The target was an RNase III domain-containing protein from Polyporaceae.

Target sequence: MATELPPAPPIPGEAMLEIFVHRSLRNTGNALNPDSAYGNGERLVALGSKVLEAVYAHVLFRKKPPMSAAALSIEQEKLPEHVARWVGEYQWMEKIRHSQDVDLYTPEETRYIMDAYVGAVFVAGGYLTLYNWIESMVQALPADPEPVLHDED

Starting minibinder: MSLRDRVKGVTEEQYEEFLSFLNGVSEMTDEQFVDNLEAFLKMNKLPKKLLKKKKKGKKGKKK

The two are predicted to dock like this:
Amino acid sequence: MATELPPAPPIPGEAMLEIFVHRSLRNTGNALNPDSAYGNGERLVALGSKVLEAVYAHVLFRKKPPMSAAALSIEQEKLPEHVARWVGEYQWMEKIRHSQDVDLYTPEETRYIMDAYVGAVFVAGGYLTLYNWIESMVQALPADPEPVLHDED
Amino acid sequence: MSLRDRVKGVTEEQYEEFLSFLNGVSEMTDEQFVDNLEAFLKMNKLPKKLLKKKKKGKKGKKK
């Protein structure tokens, strides 16, 4: 049984604009502000993709009973599926401003927004803030493995 | 001064839309809230679709 997702940590308005305004609407593409700690969405993704992977692995590492290295590797491969679930439950794609011709509902766009948001949370609040949020999202995942799927296949 | 008073140039509809946009986000300080509201208002001014003129300047000569 799944539990409700935790509230997401707030991010600065500067990051909110980079995340929830799709590049299809921006006049200058990926313009950088050299004085910004956040920069543009691509910079947030570059950072966020790495720290999301690391924090998720850290959360798994601390689970009881401890998983073997092989089990950890298997669970880490599920992250894209979890990201799609989390983005959907937060309804983030519905909040994005975009041009009419953009195909938003792809795994790539879904991962982009999670990575960028994670990057912004990390810059604004640090590792512990990010860790607690990711851990809570993982704890909210359904505990039910796919028992019905293994029956016939 | 209340947060609502600090942003009195915002209509009640815009304010309620912003609160709805923040659904699922944890508690903010007053400074974070104002910062996010300013960003939200900028987002709200963007066109919902990018309208391209078929030909630039050609339609300016209609009768």
């Amino acid at each position: 049984m799944a539990t409700e997702l935790p509230p997401a940590p707030p991010i600065p308005g500067e990051a909110m604009l980079e995340i929830f305004v799709h590049r299809s609407l921006r006049n200058t593409g990926n313009a950088l502000n050299p004085d910004s700690a956040y920069g543009n969405g691509e910079r947030l993704v570059a950072l966020g993709s790495k720290v999301l992977e690391a924090v998720y692995a850290h959360v798994l590492f601390r689970k009881k009973p401890p998983m073997s290295a092989a089990a950890l590797s298997i669970e880490q491969e599920k992250l894209p599926e979890h990201v799609a679930r989390w983005v959907g439950e937060y309804q983030w794609m519905e909040k994005i401003r975009h041009s009419q011709d953009v195909d938003l509902y792809t795994p790539e766009e879904t991962r982009y927004i999670m990575d960028a948001y994670v990057g912004a949370v990390f810059v604004a609040g640090g590792y512990l803030t990010l860790y607690n949020w990711i851990e809570s999202m993982v704890q909210a995942l359904p505990a039910d493995p796919e028992p019905v799927l293994h029956d016939e296949d | 001064m209340s947060l609502r008073d600090r942003v009195k140039g915002v209509t009640e509809e815009q304010y309620e839309e912003f609160l709805s946009f923040l659904n699922g986000v944890s508690e903010m300080t007053d400074e974070q809230f104002v910062d996010n509201l300013e960003a939200f208002l900028k987002m709200n001014k963007l066109p919902k679709k990018l309208l391209k003129k078929k030909k630039k300047g050609k339609k300016g000569k209609k009768k």

All structures and outcomes here were computed, and none was measured in an experiment.

## Round 1: binder positions 35 and 50

Relative to the starting design, D35->E with L50->F gave a poorer predicted binder. D35 had hydrogen-bonded to the backbone of target G13, whereas the longer glutamate rested against target P12. Residue 50 packed on target L25 either way. The lost hydrogen bond was a plausible cost, though neither mutation was tested alone.

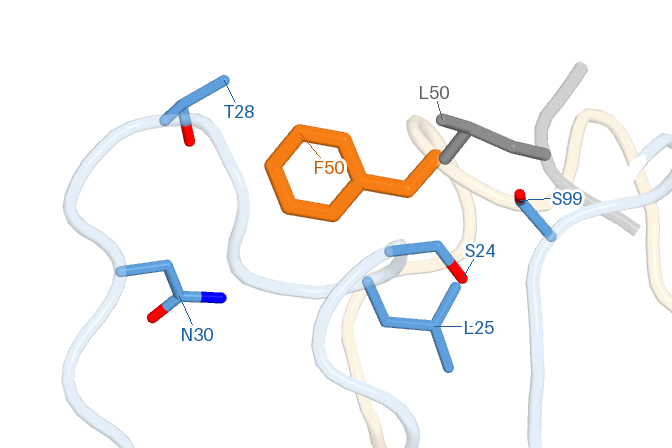
L50->F near target S24, L25 and S99, with the old side chain gray, the new one orange and target residues blue. Dashes in these pictures mark polar contacts in a single prediction; the discussion ignores those that don't recur across predictions.

## Round 2: binder positions 40, 42 and 43

F40->Y, K42->I and M43->Q together were predicted to be far inferior to the current lead. No reliable bound structure emerged. F40 had only grazed target M16 and R97, K42 had leaned on target L17, and M43 had nestled among target M16, L17, F20 and R97. A polar amide may have suited that greasy patch poorly, but any of the mutations could have been responsible.

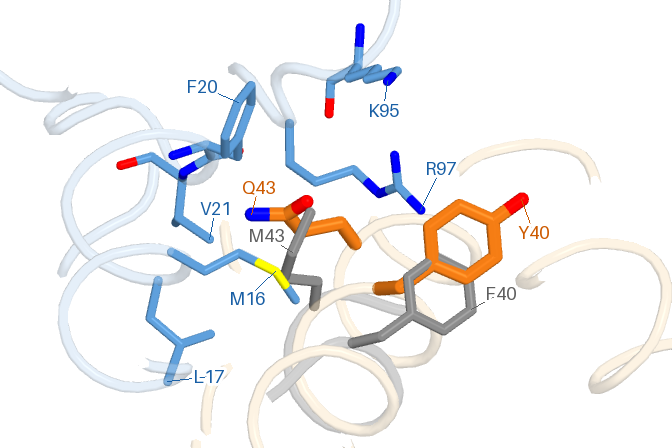
M43->Q and F40->Y, overlaid on the earlier pose, near target M16, L17, F20 and R97.

## Round 3: binder position 39

A39->E made predicted binding weaker. Alanine had fitted against target G13 and L17, and glutamate kept only G13. Binder K42 also lost target L17, although binder M43 gained target V21. A long, charged side chain probably fitted badly where the helices came close.

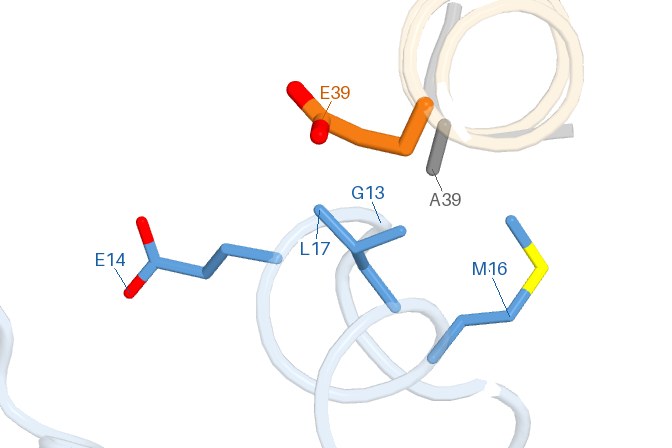
A39->E beside target G13, E14 and L17.

## Round 4: binder positions 32, 48 and 49

Q32->P, K48->D and K49->F greatly weakened modelled binding. The complex could not be placed with confidence. Q32 and K48 had merely brushed target P10 and H98, respectively, while K49 had rested on target Q100. Proline might have disturbed the binder's second helix, but its effect could not be separated from the others.

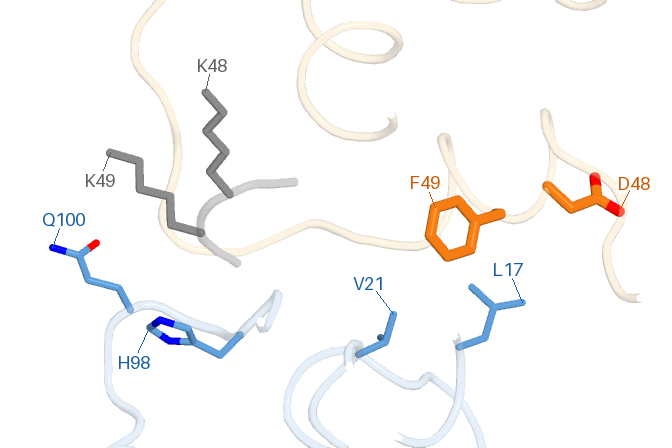
K49->F and K48->D, overlaid on the earlier pose, near target V21, H98 and Q100.

## Round 5: binder positions 26, 35 and 40

For S26->I, D35->V and F40->D, the prediction was much weaker binding than the current lead. Again there was no dependable pose. S26 and D35 had hydrogen-bonded to the target backbone at A8 and G13, respectively, which hydrocarbon side chains cannot do. The aromatic ring at 40 also gave way to a charge, so the cause stayed open.

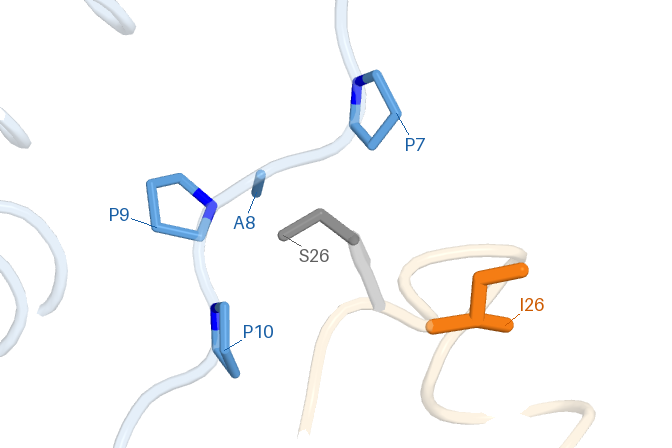
S26->I, overlaid on the earlier pose, beside target P7, A8, P9 and P10.

## Round 6: binder position 40

Applied alone, F40->M was predicted to be highly detrimental. Even this hydrophobic replacement left no credible docking arrangement, which F40's faint contacts with target M16 and R97 did not explain. Perhaps the ring supported the binder's own fold. Losing it could also have contributed in rounds 2 and 5.

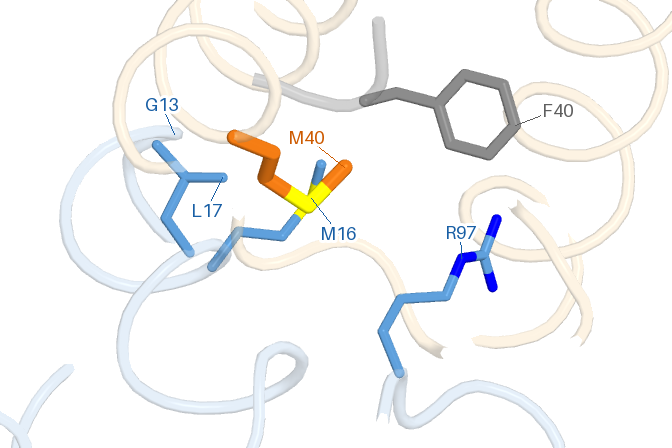
F40->M, overlaid on the earlier pose, near target M16, L17 and R97.

## Round 7: binder position 25

Relative to the current lead, V25->T gave a better predicted binder. Both residues packed on target P10, so the contacts offered no explanation. Threonine keeps valine's branched shape and adds a hydroxyl, which may have suited a partly exposed loop. This variant became the current lead.

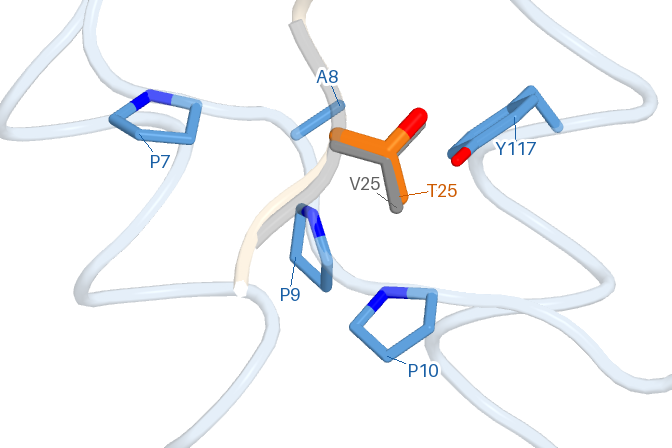
V25->T near target P7, A8, P10 and Y117.

## Round 8: binder positions 28 and 48

In modelled binding, M28->Q with K48->R was inferior to the current lead. Residue 28 still lay against target P10, and residue 48 still held a positive charge against the positive target R97. Glutamine may have been a poorer partner for the nonpolar proline ring, but the unchanged contacts did not settle which mutation mattered.

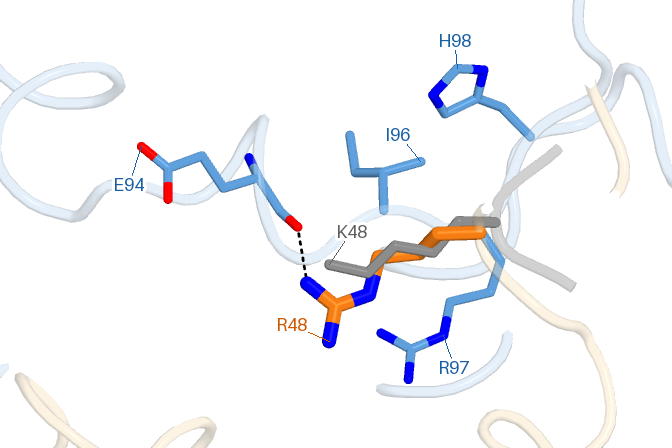
K48->R near target E94, R97 and H98.

## Round 9: binder position 21

F21->I made predicted binding much weaker. Phenylalanine, in the binder's first helix, had packed against target M16, F20 and K95. Isoleucine kept M16 and the backbone hydrogen bond to K95, but lost the remaining packing, and the binder docked differently. The broad ring was apparently needed to span this patch.

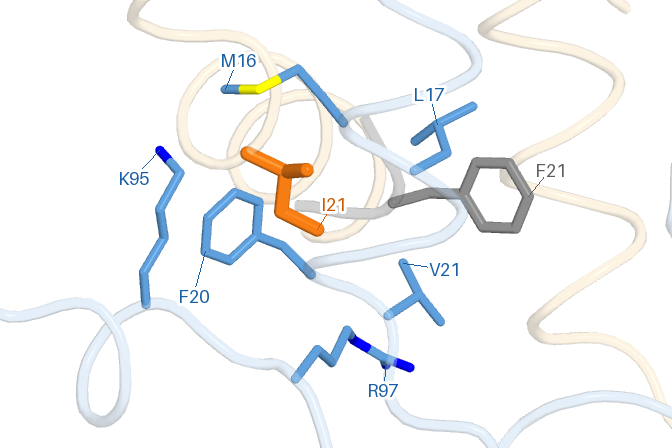
F21->I, with the old binder overlaid on the new pose, near target M16, F20 and K95.

## Round 10: binder position 12

E12->D left predicted binding essentially unchanged. Neither acid made a lasting contact with the target, so shortening this first-helix side chain presumably mattered little. The current lead kept E12.

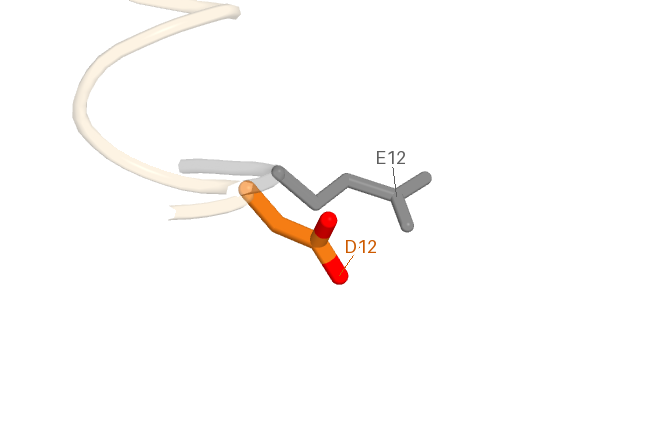
E12->D, with no target residue close enough to be drawn.

## Round 11: binder positions 36, 39 and 50

For N36->F, A39->L and L50->S, the computed verdict was a large loss against the current lead. No trustworthy complex was obtained. N36 had hydrogen-bonded to the backbone of target I11, A39 had sat against target G13 and L17, and L50 had packed on target L25, with a backbone hydrogen bond to target Q100. Crowding at 36 and 39, a lost polar bond and reduced packing at 50 were all possible causes.

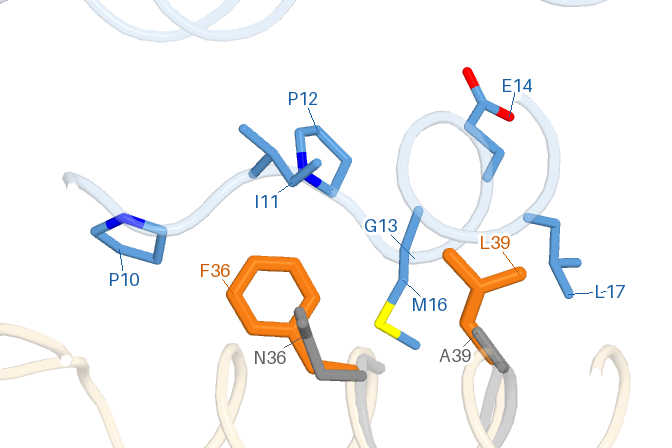
N36->F and A39->L, overlaid on the earlier pose, near target I11, G13, M16 and L17.

## Round 12: binder position 46

Applied to the current lead, L46->I was predicted to be roughly neutral. Isoleucine retained leucine's packing on target V21 and L25 but lost target R97, and binder K49 lost target Q100. Preserving the hydrophobic contacts seemed to be enough. The mutation was not kept in this round.

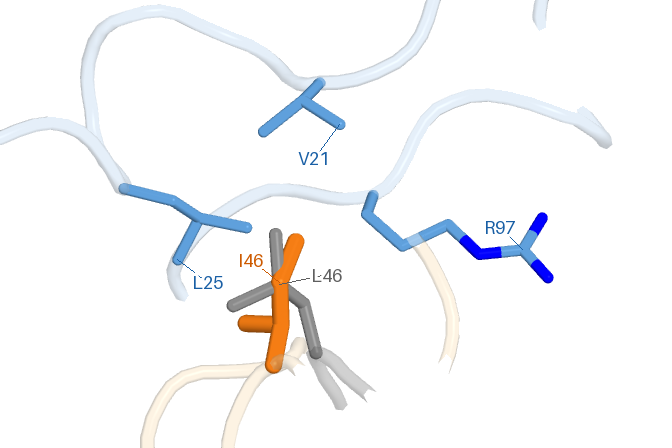
L46->I near target V21, L25 and R97.

## Round 13: binder positions 26 and 47

Relative to the current lead, S26->A with P47->K produced a better predicted binder. Alanine gave up serine's side-chain hydrogen bond to target A8, but kept the backbone bond to A8 and the packing on target P7. Where proline had scarcely reached the target, lysine lay against target L25 and R97.

Nearby, binder L51 gained target L25, binder L46 lost target V21 and R97, and binder K48 no longer sat near the like charge of R97. Removing proline may have let the helix settle differently, though neither mutation was isolated. Both were carried forward.

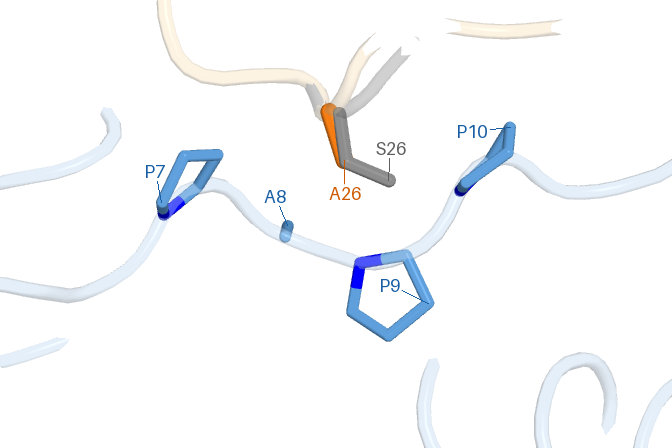
S26->A beside target P7, A8, P9 and P10.

## Round 14: binder positions 27, 46 and 50

E27->K, L46->I and L50->Y together were predicted to be superior to the current lead. Residue 27 only skimmed target P10 before and after. Isoleucine at 46 restored packing on target V21, where leucine had been left with marginal contacts. Tyrosine at 50 kept target L25 and reached target S99, while binder L51 lost L25.

The new packing might have helped, but the credit could not be divided, and L46->I had been neutral in an earlier background. All three joined the current lead.

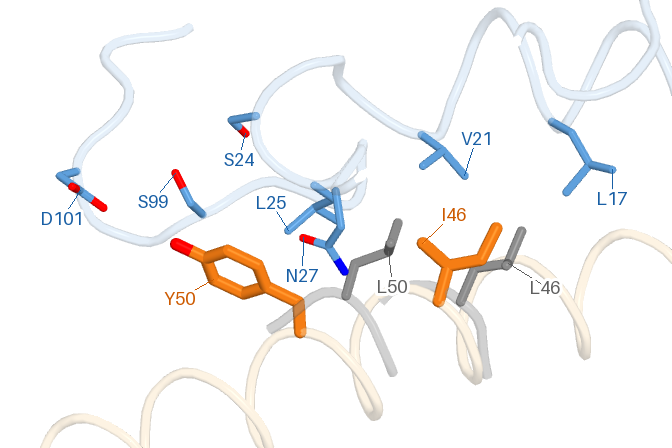
L50->Y and L46->I near target V21, L25 and S99.

## Round 15: binder positions 60 and 63

G60->K with K63->N made predicted binding about the same. Both positions lay in the binder's lysine-rich tail, without persistent target contact before or after. Neither mutation was kept.

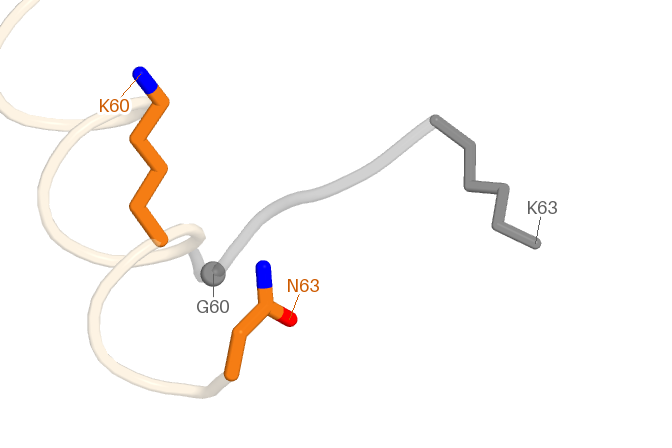
G60->K and K63->N, with the old binder overlaid on the new pose and no target residue close enough to be drawn.

## Round 16: binder positions 35 and 43

D35->L with M43->D sharply weakened modelled binding. No convincing pose remained. Leucine could not reproduce D35's hydrogen bond to target G13, and aspartate replaced a methionine surrounded by target M16, L17, F20, V21 and R97. A charge in that largely nonpolar site was probably costly, although either mutation could have done the damage.

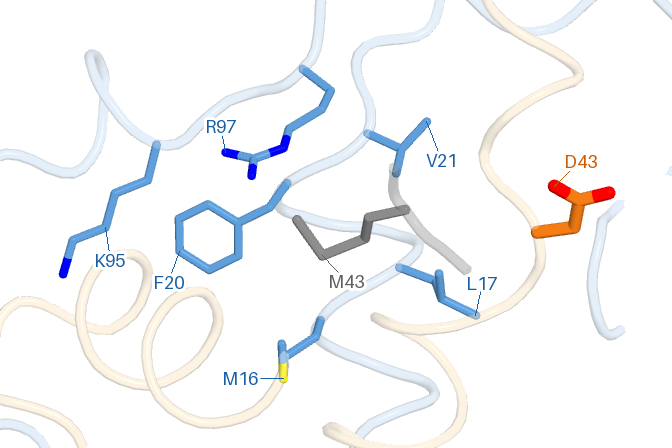
M43->D, overlaid on the earlier pose, near target M16, L17, F20, V21 and R97.

## The final design

The best design came from round 14 and carried V25->T, S26->A, E27->K, L46->I, P47->K and L50->Y. It was predicted to bind far better than the start, with a confidently modelled interface.

Final sequence: MSLRDRVKGVTEEQYEEFLSFLNGTAKMTDEQFVDNLEAFLKMNKIKKKYLKKKKKGKKGKKK

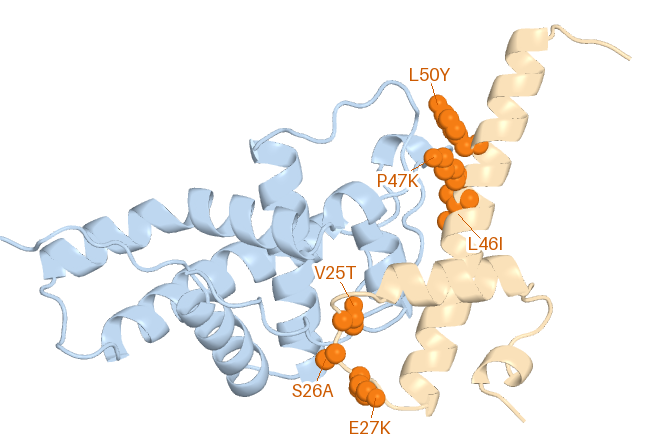
The final complex, with the target pale blue, the binder pale orange and side chains that differ from the start as orange spheres.

## What the target wants

The predictions favored hydrophobic cover for the target's M16, L17, F20 and V21 patch, supplied by an aromatic ring at binder 21, methionine at 43 and a branched aliphatic residue at 46. They also favored a small residue at binder 39, facing target G13, and phenylalanine at 40 despite its sparse contacts.

Along target P7 to P10, the preferred binder loop packed through T25, A26 and M28, with backbone hydrogen bonds from G24 and A26 to target A8. Further hydrogen bonds joined binder D35, N36 and N44 to target G13, I11 and R97, respectively, and binder F21 and N23 to target K95. Long side chains at binder 47 and 50, here lysine and tyrosine, covered target L25, though each arrived alongside other mutations.

The predictions argued most directly against isoleucine at binder 21, glutamate at 39 and methionine at 40. On the weaker evidence of combined mutations, they also discouraged polar residues at 43 and replacing the hydrogen-bonding side chains at 35 and 36.